# Designing a minibinder against Methylocaldum LptE

The site on LptE, an LPS-assembly lipoprotein from Methylocaldum, mixes aromatic and aliphatic side chains with charged ones on a mostly helical surface. A binder has to cover the greasy groups while leaving the charges either water or a suitable partner.

Target sequence: MLSACGYHLRGSLPPTMLAKTFFVEGVGRGDPFLREFSRILSYTGGSVTATPGQAGAVIHVVHVRQDRRPIGLSKQGRANLFDLSYRLVYEVTTPQGEILLPREEIELKRDYFNDQTSPLSQTHEEVQIQQEMQREAAELMFRRLAYALNRPPEDES

Starting binder, 90 residues: GFSLERFERKMDKLEEKAKEYFEKEGDEDWRPMFVVAAVNVQQIAMAGDYDPDSIDDLERAFEELLEIAEREGNEKKARFLRKLIELLRQ

Predicted complex (target, then binder):
Amino acid sequence: MLSACGYHLRGSLPPTMLAKTFFVEGVGRGDPFLREFSRILSYTGGSVTATPGQAGAVIHVVHVRQDRRPIGLSKQGRANLFDLSYRLVYEVTTPQGEILLPREEIELKRDYFNDQTSPLSQTHEEVQIQQEMQREAAELMFRRLAYALNRPPEDES
Amino acid sequence: GFSLERFERKMDKLEEKAKEYFEKEGDEDWRPMFVVAAVNVQQIAMAGDYDPDSIDDLERAFEELLEIAEREGNEKKARFLRKLIELLRQ
């Protein structure tokens, strides 16, 4: 009886109740969101699968959009303030089509000013902000899936 | 009972400490590991009906996750969790 008091009091631990394997459709293999989501999954022991039959759940990405819009001008009339947005719409089913998570939307927005240290600094800042939004979207989706796909341990533990 | 809002505020504070520590060391993997750890600790704390405002309860939930990582032989995760537990106490 090893640490039984703690486990008995807590119920069963469900860290593997999050589906470990996902098939993702609606995005390409090189999509930065998919890479980041796969990276997060790797820390759970999970993965993105090659086929839906190998997966515990299927993520259907319905829409992915990135926009860049100038929203401010310098005194010389050149754009120097930008609105970046990232919008992801998805739903999650079993491989058989049963709805696990109905249609959800993630929308992230950032403003940024033109960095005057160098032209390379401007390019790097925008890339960094876009990567941050994609990372945050992958994190948000992972958290939502973790919550939606967990079951109370009282029945299955 | 369990307050998700209070738990998330505690995790936000812990995340700030983790960011300061791990980025200073150049750790590129700390953020995805933190996201997974926080979700797993949330699951443990909810299942055990732990009080997120109790440092002892939060530490216990992290220690349960650490024991799992040790049983799995996941030394990178175990080392990360040990550091989070230290930061939690500060």
């Amino acid at each position: 009886m090893l640490s039984a008091c703690g486990y008995h009091l807590r119920g069963s631990l469900p860290p593997t109740m999050l589906a470990k394997t996902f098939f993702v459709e609606g995005v390409g293999r090189g999509d930065p969101f998919l890479r980041e989501f796969s990276r997060i999954l790797s820390y759970t022991g999970g993965s993105v699968t090659a086929t839906p039959g190998q997966a515990g759940a299927v993520i259907h990405v319905v829409h992915v959009r990135q926009d860049r819009r100038p929203i401010g001008l310098s005194k010389q009339g050149r754009a120097n303030l930008f609105d970046l947005s990232y919008r992801l719409v998805y739903e999650v089913t079993t491989p058989q089509g049963e709805i696990l998570l109905p249609r959800e939307e993630i929308e992230l927005k950032r403003d940024y000013f033109n960095d005057q240290t160098s032209p390379l600094s401007q390019t790097h800042e925008e890339v960094q902000i876009q990567q941050e939004m994609q990372r945050e979207a992958a994190e948000l989706m992972f958290r939502r899936l973790a919550y939606a796909l967990n079951r109370p341990p009282e029945d299955e533990s | 009972g369990f307050s998700l809002e209070r738990f998330e505020r505690k995790m936000d504070k812990l995340e700030e400490k983790a960011k300061e520590y791990f980025e200073k060391e150049g750790d590129e993997d700390w953020r995805p590991m933190f996201v997974v750890a926080a979700v797993n600790v949330q699951q443990i704390a909810m299942a055990g009906d732990y009080d997120p405002d109790s440092i002892d309860d939060l530490e216990r939930a992290f220690e349960e996750l650490l024991e799992i990582a040790e049983r799995e032989g996941n030394e990178k995760k175990a080392r990360f969790l040990r550091k989070l537990i230290e930061l939690l106490r500060q």

All structures and binding outcomes here come from computation rather than measurement. Each variant mutates the current lead, which is initially the starting binder. Residues belong to the binder unless marked as the target's.

Variant 1. Problem: V36 in helix 2 rests on target Y43, T44 and F142, and I44 on target L13. Does V36->W with I44->V make a better binder? Solution: No, it is predicted to be far poorer. No reliable binding arrangement emerges. Tryptophan may be too bulky here, though the shortening of I44 could also contribute.

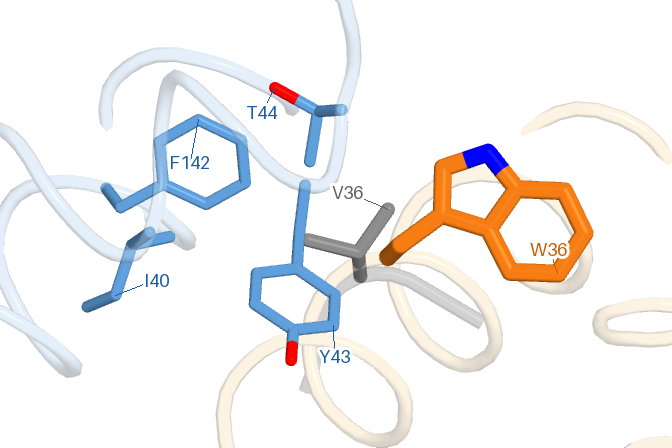
V36->W beside target I40, Y43, T44 and F142, with the old side chain gray, the new one orange and target residues blue. Here and below, any dashes link polar atoms that lie close in one sampled model; only those that persist from model to model count as bonds in the text.

Variant 2. Problem: Q43 in helix 2 hydrogen-bonds to target N150, while G48 grazes target L9. Gain, loss or no change from Q43->F with G48->A? Solution: Essentially no predicted change. F43 lies against target A146, Y147 and N150, but the binder shifts and V39 leaves target A146. New packing may simply offset that loss and the missing hydrogen bond.

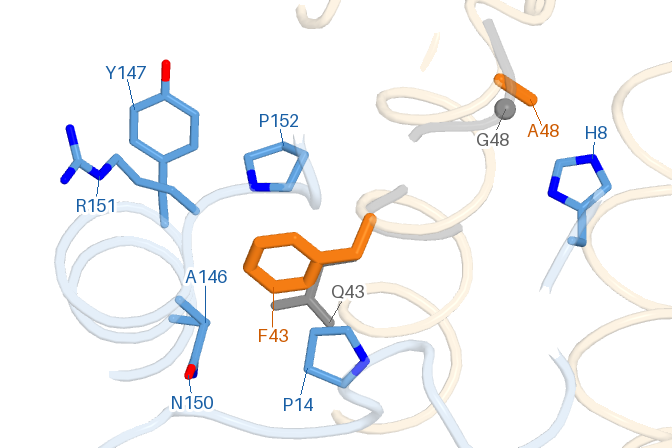
Q43->F and G48->A with target H8, A146, Y147 and N150.

Variant 3. Problem: V39 in helix 2 contacts target F142, R143 and A146, and G48 skims target L9. If the current lead acquires V39->T and G48->N, which way does binding move? Solution: Downward, the prediction says. T39 loses target R143, and N48 only brushes target G11. Threonine resembles valine in shape, but its hydroxyl probably suits this nonpolar patch less well.

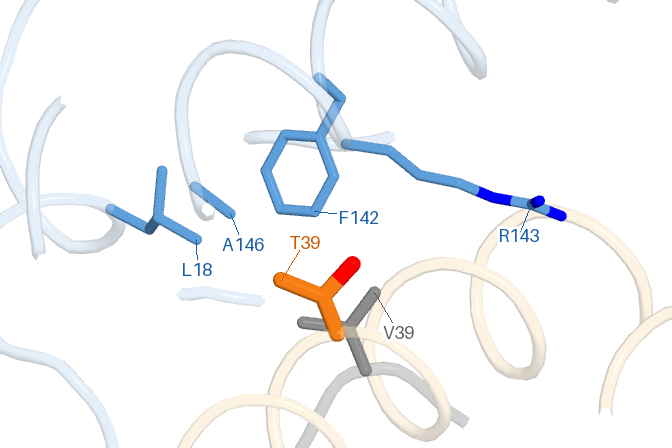
V39->T with target F142, R143 and A146.

Variant 4. Problem: D29, early in helix 2, forms a salt bridge with target R39 and a hydrogen bond with target Y43. V36 touches target Y43, T44 and F142. Imagine a version carrying D29->I and V36->L: how does its affinity compare? Solution: Predicted affinity is lower. I29 has no lasting contact, L36 retains only target Y43, and P32 leaves target R39 and I40. New contacts elsewhere apparently cannot replace the lost polar bonds and packing.

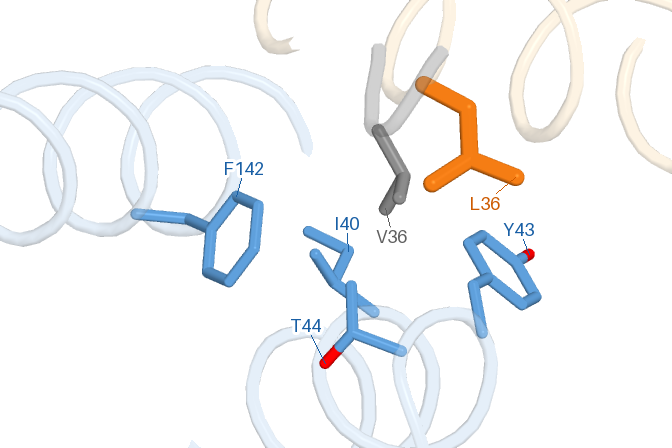
V36->L with target I40, Y43, T44 and F142.

Variant 5. Problem: V36 meets target Y43, T44 and F142, while loop residue Y50 has no stable partner. Is V36->I with Y50->H harmful or helpful? Solution: Neither, by prediction. I36 keeps target T44 and F142, and H50 stays unengaged. The shifted binder gains a salt bridge from D12 to target R143, perhaps compensating for the lost tyrosine contact.

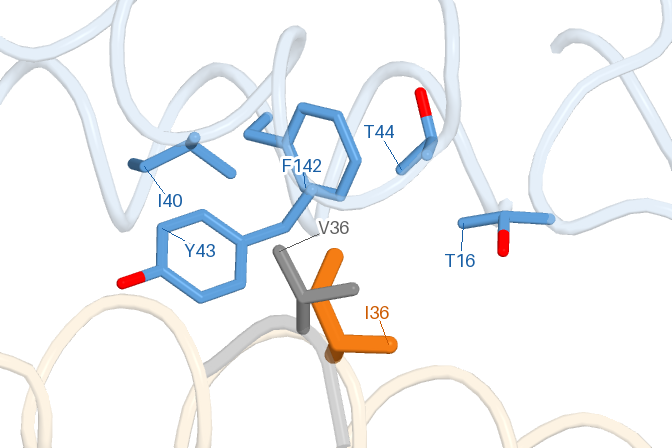
V36->I with target I40, Y43, T44 and F142.

Variant 6. Problem: P32 in helix 2 sits against target R39, I40 and Y43, and K77 in helix 4 just reaches that tyrosine. P32->A with K77->Q: keep or toss? Solution: Keep; predicted binding improves greatly, and this becomes the current lead. A32 holds the same partners, Q77 settles onto target Y43, and V35 gains target R143. Alanine may relax the helix, and glutamine may fit the tyrosine better, but their contributions cannot be separated.

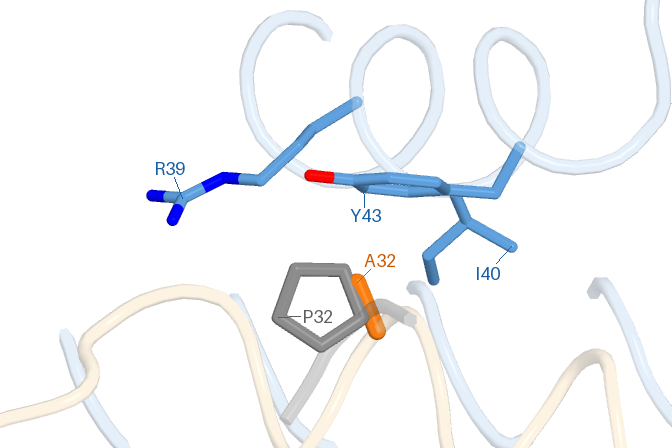
P32->A with target R39, I40 and Y43.

Variant 7. Problem: Loop residue E28 has a backbone hydrogen bond with target R39, and V35 in helix 2 nestles among target I40, E139, F142 and R143. Does E28->I with V35->A make a better binder? Solution: No, a much poorer one is predicted, with no dependable placement on the target. Alanine probably leaves a gap in the middle of the interface, although the loop mutation may also matter.

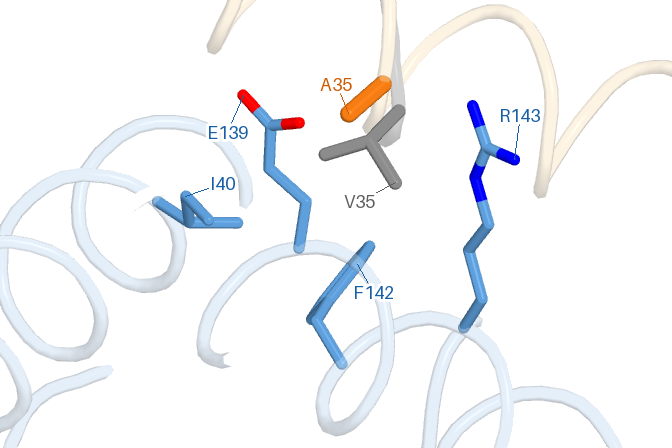
V35->A with target I40, E139, F142 and R143.

Variant 8. Problem: N40 in helix 2 lacks a regular partner, while Q43 now hydrogen-bonds to target T16 and touches target N150. Gain, loss or no change from N40->M with Q43->S? Solution: A large predicted loss. M40 reaches target L18 and T44, but S43 scarcely meets target N150, and E28 and A32 lose target R39. Serine may be too short, and methionine may push the helix out of position.

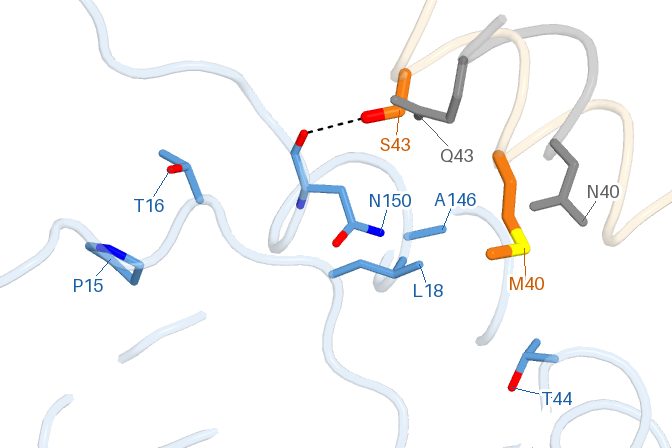
Q43->S and N40->M with target T16, L18, T44 and N150.

Variant 9. Problem: Q43 engages target T16 and N150, and Q77 leans on target Y43. If the current lead acquires Q43->N and Q77->Y, where does binding go? Solution: It is expected to fall. Y77 still contacts target Y43, but N43 holds nothing consistently. Being one carbon shorter, asparagine probably cannot bring its amide to the same partners.

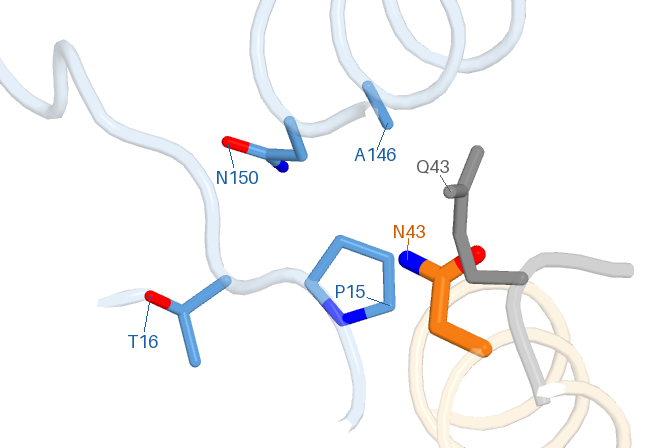
Q43->N with target P15, T16, A146 and N150.

Variant 10. Problem: Q43 contacts target T16 and N150, while E63 in helix 3 has no persistent target contact. Imagine adding Q43->F and E63->R: how does affinity compare? Solution: Predicted affinity is higher, making this the current lead. F43 covers target A146 and N150, and R63 remains unengaged. Ring packing is a plausible cause, but Q43->F brings no gain in variant 2, so the background or the accompanying mutation seems to matter.

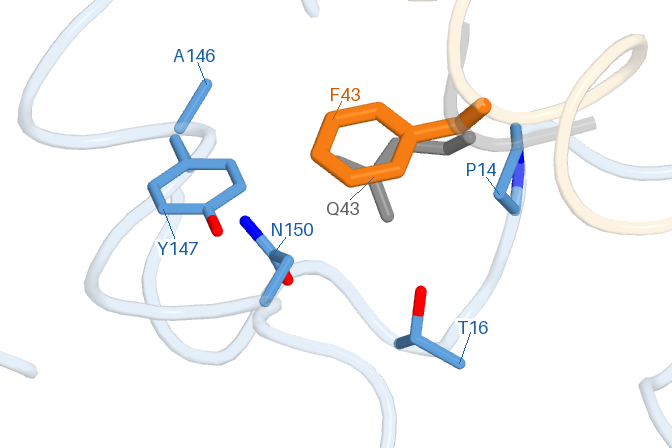
Q43->F with target T16, A146, Y147 and N150.

Variant 11. Problem: In helix 2, A38 grazes target R143 and Q42 has no settled contact. Is A38->R with Q42->I harmful or helpful? Solution: Helpful, by prediction, and both join the current lead. I42 and L4 meet target Y147, while E8 hydrogen-bonds to that tyrosine and forms a salt bridge with target R143. R38 lies along the same arginine. The added packing and polar bonds plausibly outweigh repulsion between the two positive charges.

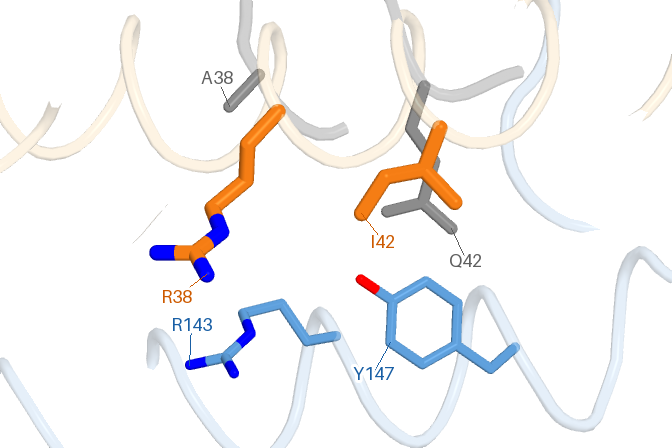
A38->R and Q42->I with target R143 and Y147.

Variant 12. Problem: F43 covers target A146, Y147 and N150, and M46, further along helix 2, has no firm contact. F43->L with M46->E: keep or toss? Solution: Either; modelled binding is about equal, so the current lead stays. L43 touches target N150 and R151, and E46 forms a salt bridge with that arginine, possibly making up for the ring's lost packing.

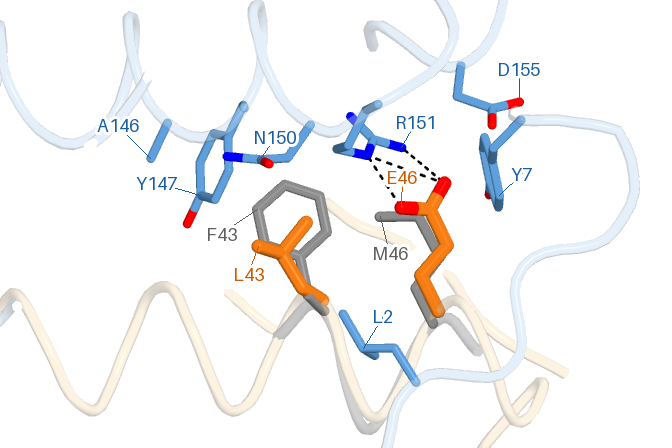
F43->L and M46->E with target A146, Y147, N150 and R151.

Variant 13. Problem: L4 in helix 1 touches target Y147, and V35 sits among target I40, E139, F142 and R143. Is the version with L4->F and V35->G a better binder? Solution: No, it is computed to be far poorer. The binder docks differently, with F4 on target R143, R144 and Y147, and G35 hardly reaching target E139. Glycine removes a central side chain and may loosen the helix, consistent with variant 7.

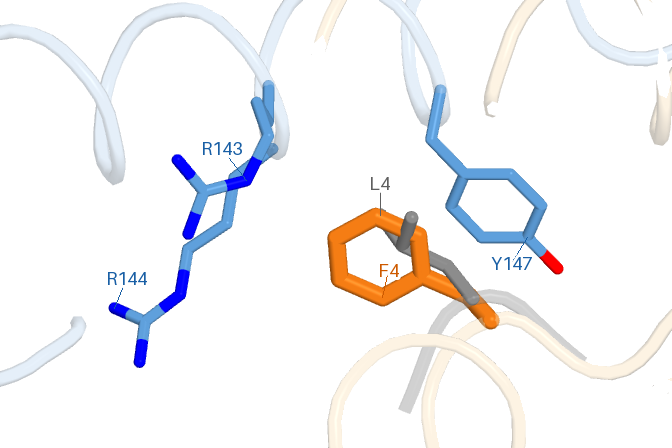
L4->F with target R143, R144 and Y147, the old binder overlaid on the new pose.

Variant 14. Problem: V36 contacts target I40, Y43, T44 and F142, while A69 in helix 3 has no steady partner. Gain, loss or no change from V36->I with A69->Q? Solution: A large predicted loss. I36 keeps those partners and Q69 brushes target L13, but L4, R31 and V39 lose packing against target Y147, R135 and F142, respectively. Since variant 5 tolerates isoleucine, the cause could be Q69 or a less forgiving interface; the contacts do not settle it.

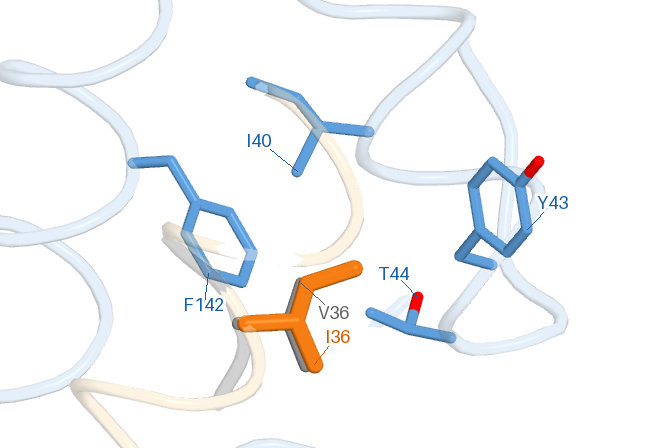
V36->I with target I40, Y43, T44 and F142.

Variant 15. Problem: M33 in helix 2 rests on target Y43, and I68 in helix 3 on target L13. Supposing the current lead acquires M33->Y and I68->M, which way does binding move? Solution: Sharply downward, in the prediction. Y33 only skims target Y43, M68 trades target L13 for a faint touch on target R10, and E28 loses its bond to target R39. Both replacements can make hydrophobic contacts, so their shapes are the likelier problem.

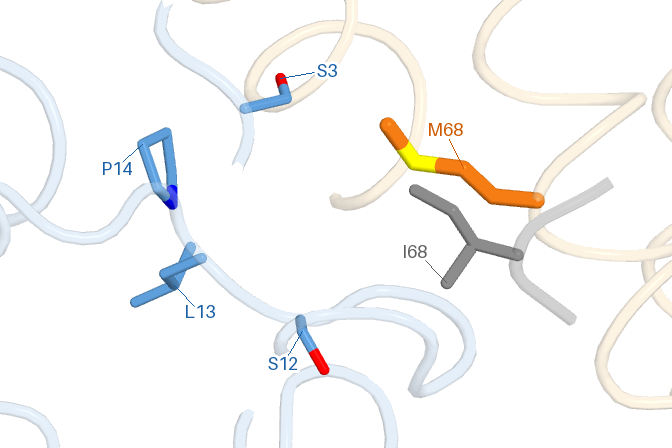
I68->M with target S3, S12, L13 and P14.

Variant 16. Problem: E15 in helix 1 lies near the like-charged target E139, and V36 meets target I40, Y43, T44 and F142. Picture a version with E15->M and V36->A: how does its affinity compare? Solution: Expected affinity is far lower. M15 makes no lasting contact, A36 keeps only target Y43, and V35 loses target R143. Underfilling this patch probably costs more than relieving the repulsion returns.

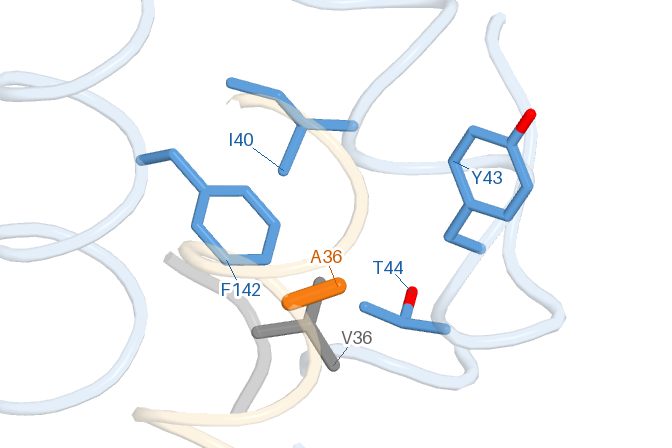
V36->A with target I40, Y43, T44 and F142.

Variant 17. Problem: N40 lightly touches target P14, and F43 lies on target A146, Y147 and N150. Is N40->A with F43->L harmful or helpful? Solution: Neither, as computed, and the current lead stays. A40 sits against target P14, while L43 keeps only target N150 and V39 leaves target A146. The packing gained may balance the packing lost.

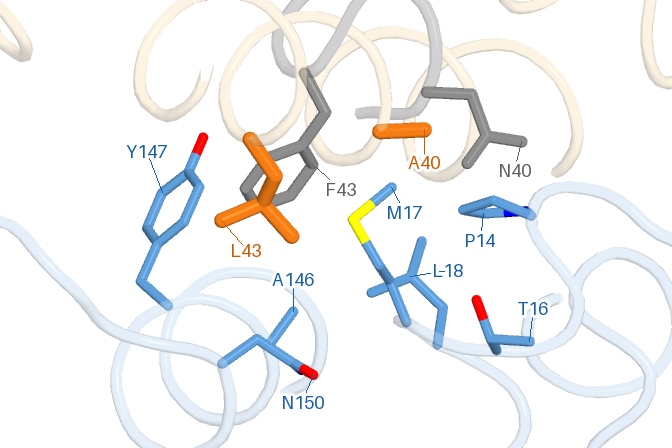
F43->L and N40->A with target P14, A146, Y147 and N150.

Variant 18. Problem: A32 fits against target R39, I40 and Y43, while R71 in helix 3 has no regular contact. A32->D with R71->W: keep or toss? Solution: Toss; predicted binding worsens greatly. D32 forms salt bridges with target R39 and R135 but approaches the negative target E139, and E28 and D29 lose their bonds to target R39. W71 finds target S3 and Y7. Aspartate may disrupt the existing polar network, though tryptophan could also drive the binder's shift.

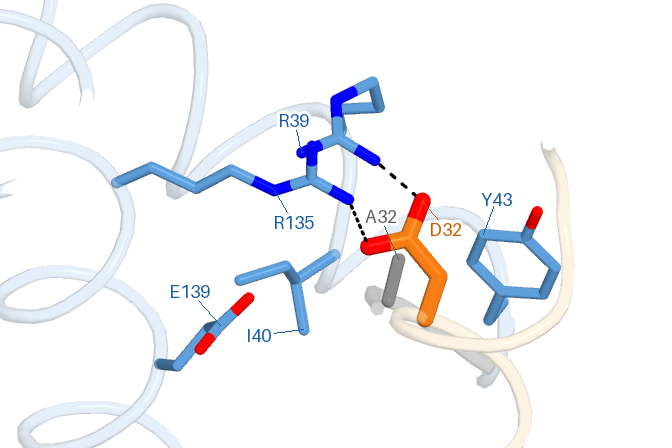
A32->D with target R39, I40, Y43, R135 and E139.

The best design overall is variant 11, which is predicted to bind far better than the start and has a confidently modelled interface. It carries P32->A, A38->R, Q42->I, Q43->F, E63->R and K77->Q.

Final sequence: GFSLERFERKMDKLEEKAKEYFEKEGDEDWRAMFVVARVNVIFIAMAGDYDPDSIDDLERAFRELLEIAEREGNEKQARFLRKLIELLRQ

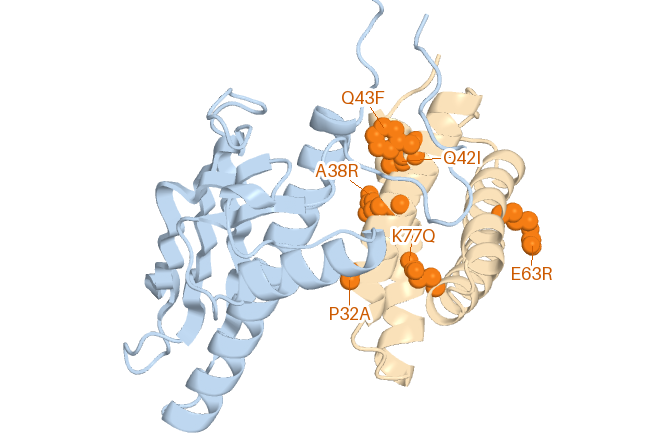
The final complex, with the target pale blue, the binder pale orange and side chains that differ from the start as orange spheres.

Because the mutations come in pairs, preferences at single positions are inferences. The predictions favor compact hydrophobic side chains along helix 2, with V35, V36 and V39 surrounding target F142. At one end, they favor a small, uncharged A32 and an acidic D29 paired with target R39, while M33 and Q77 flank target Y43. At the other, they favor nonpolar I42 and F43 near target Y147, with leucine tolerated at 43 in the pairings tried. L4 and E8 add support around target Y147 and R143, and I68 covers target L13.

The predictions disfavor shrinking V35 or V36, placing a bulky ring at 36, making 39 polar, charging 32, or putting a short polar residue at 43. In these variants, new contacts at the rim do not rescue predicted binding when the central valines are cut back or the bonds to target R39 are lost.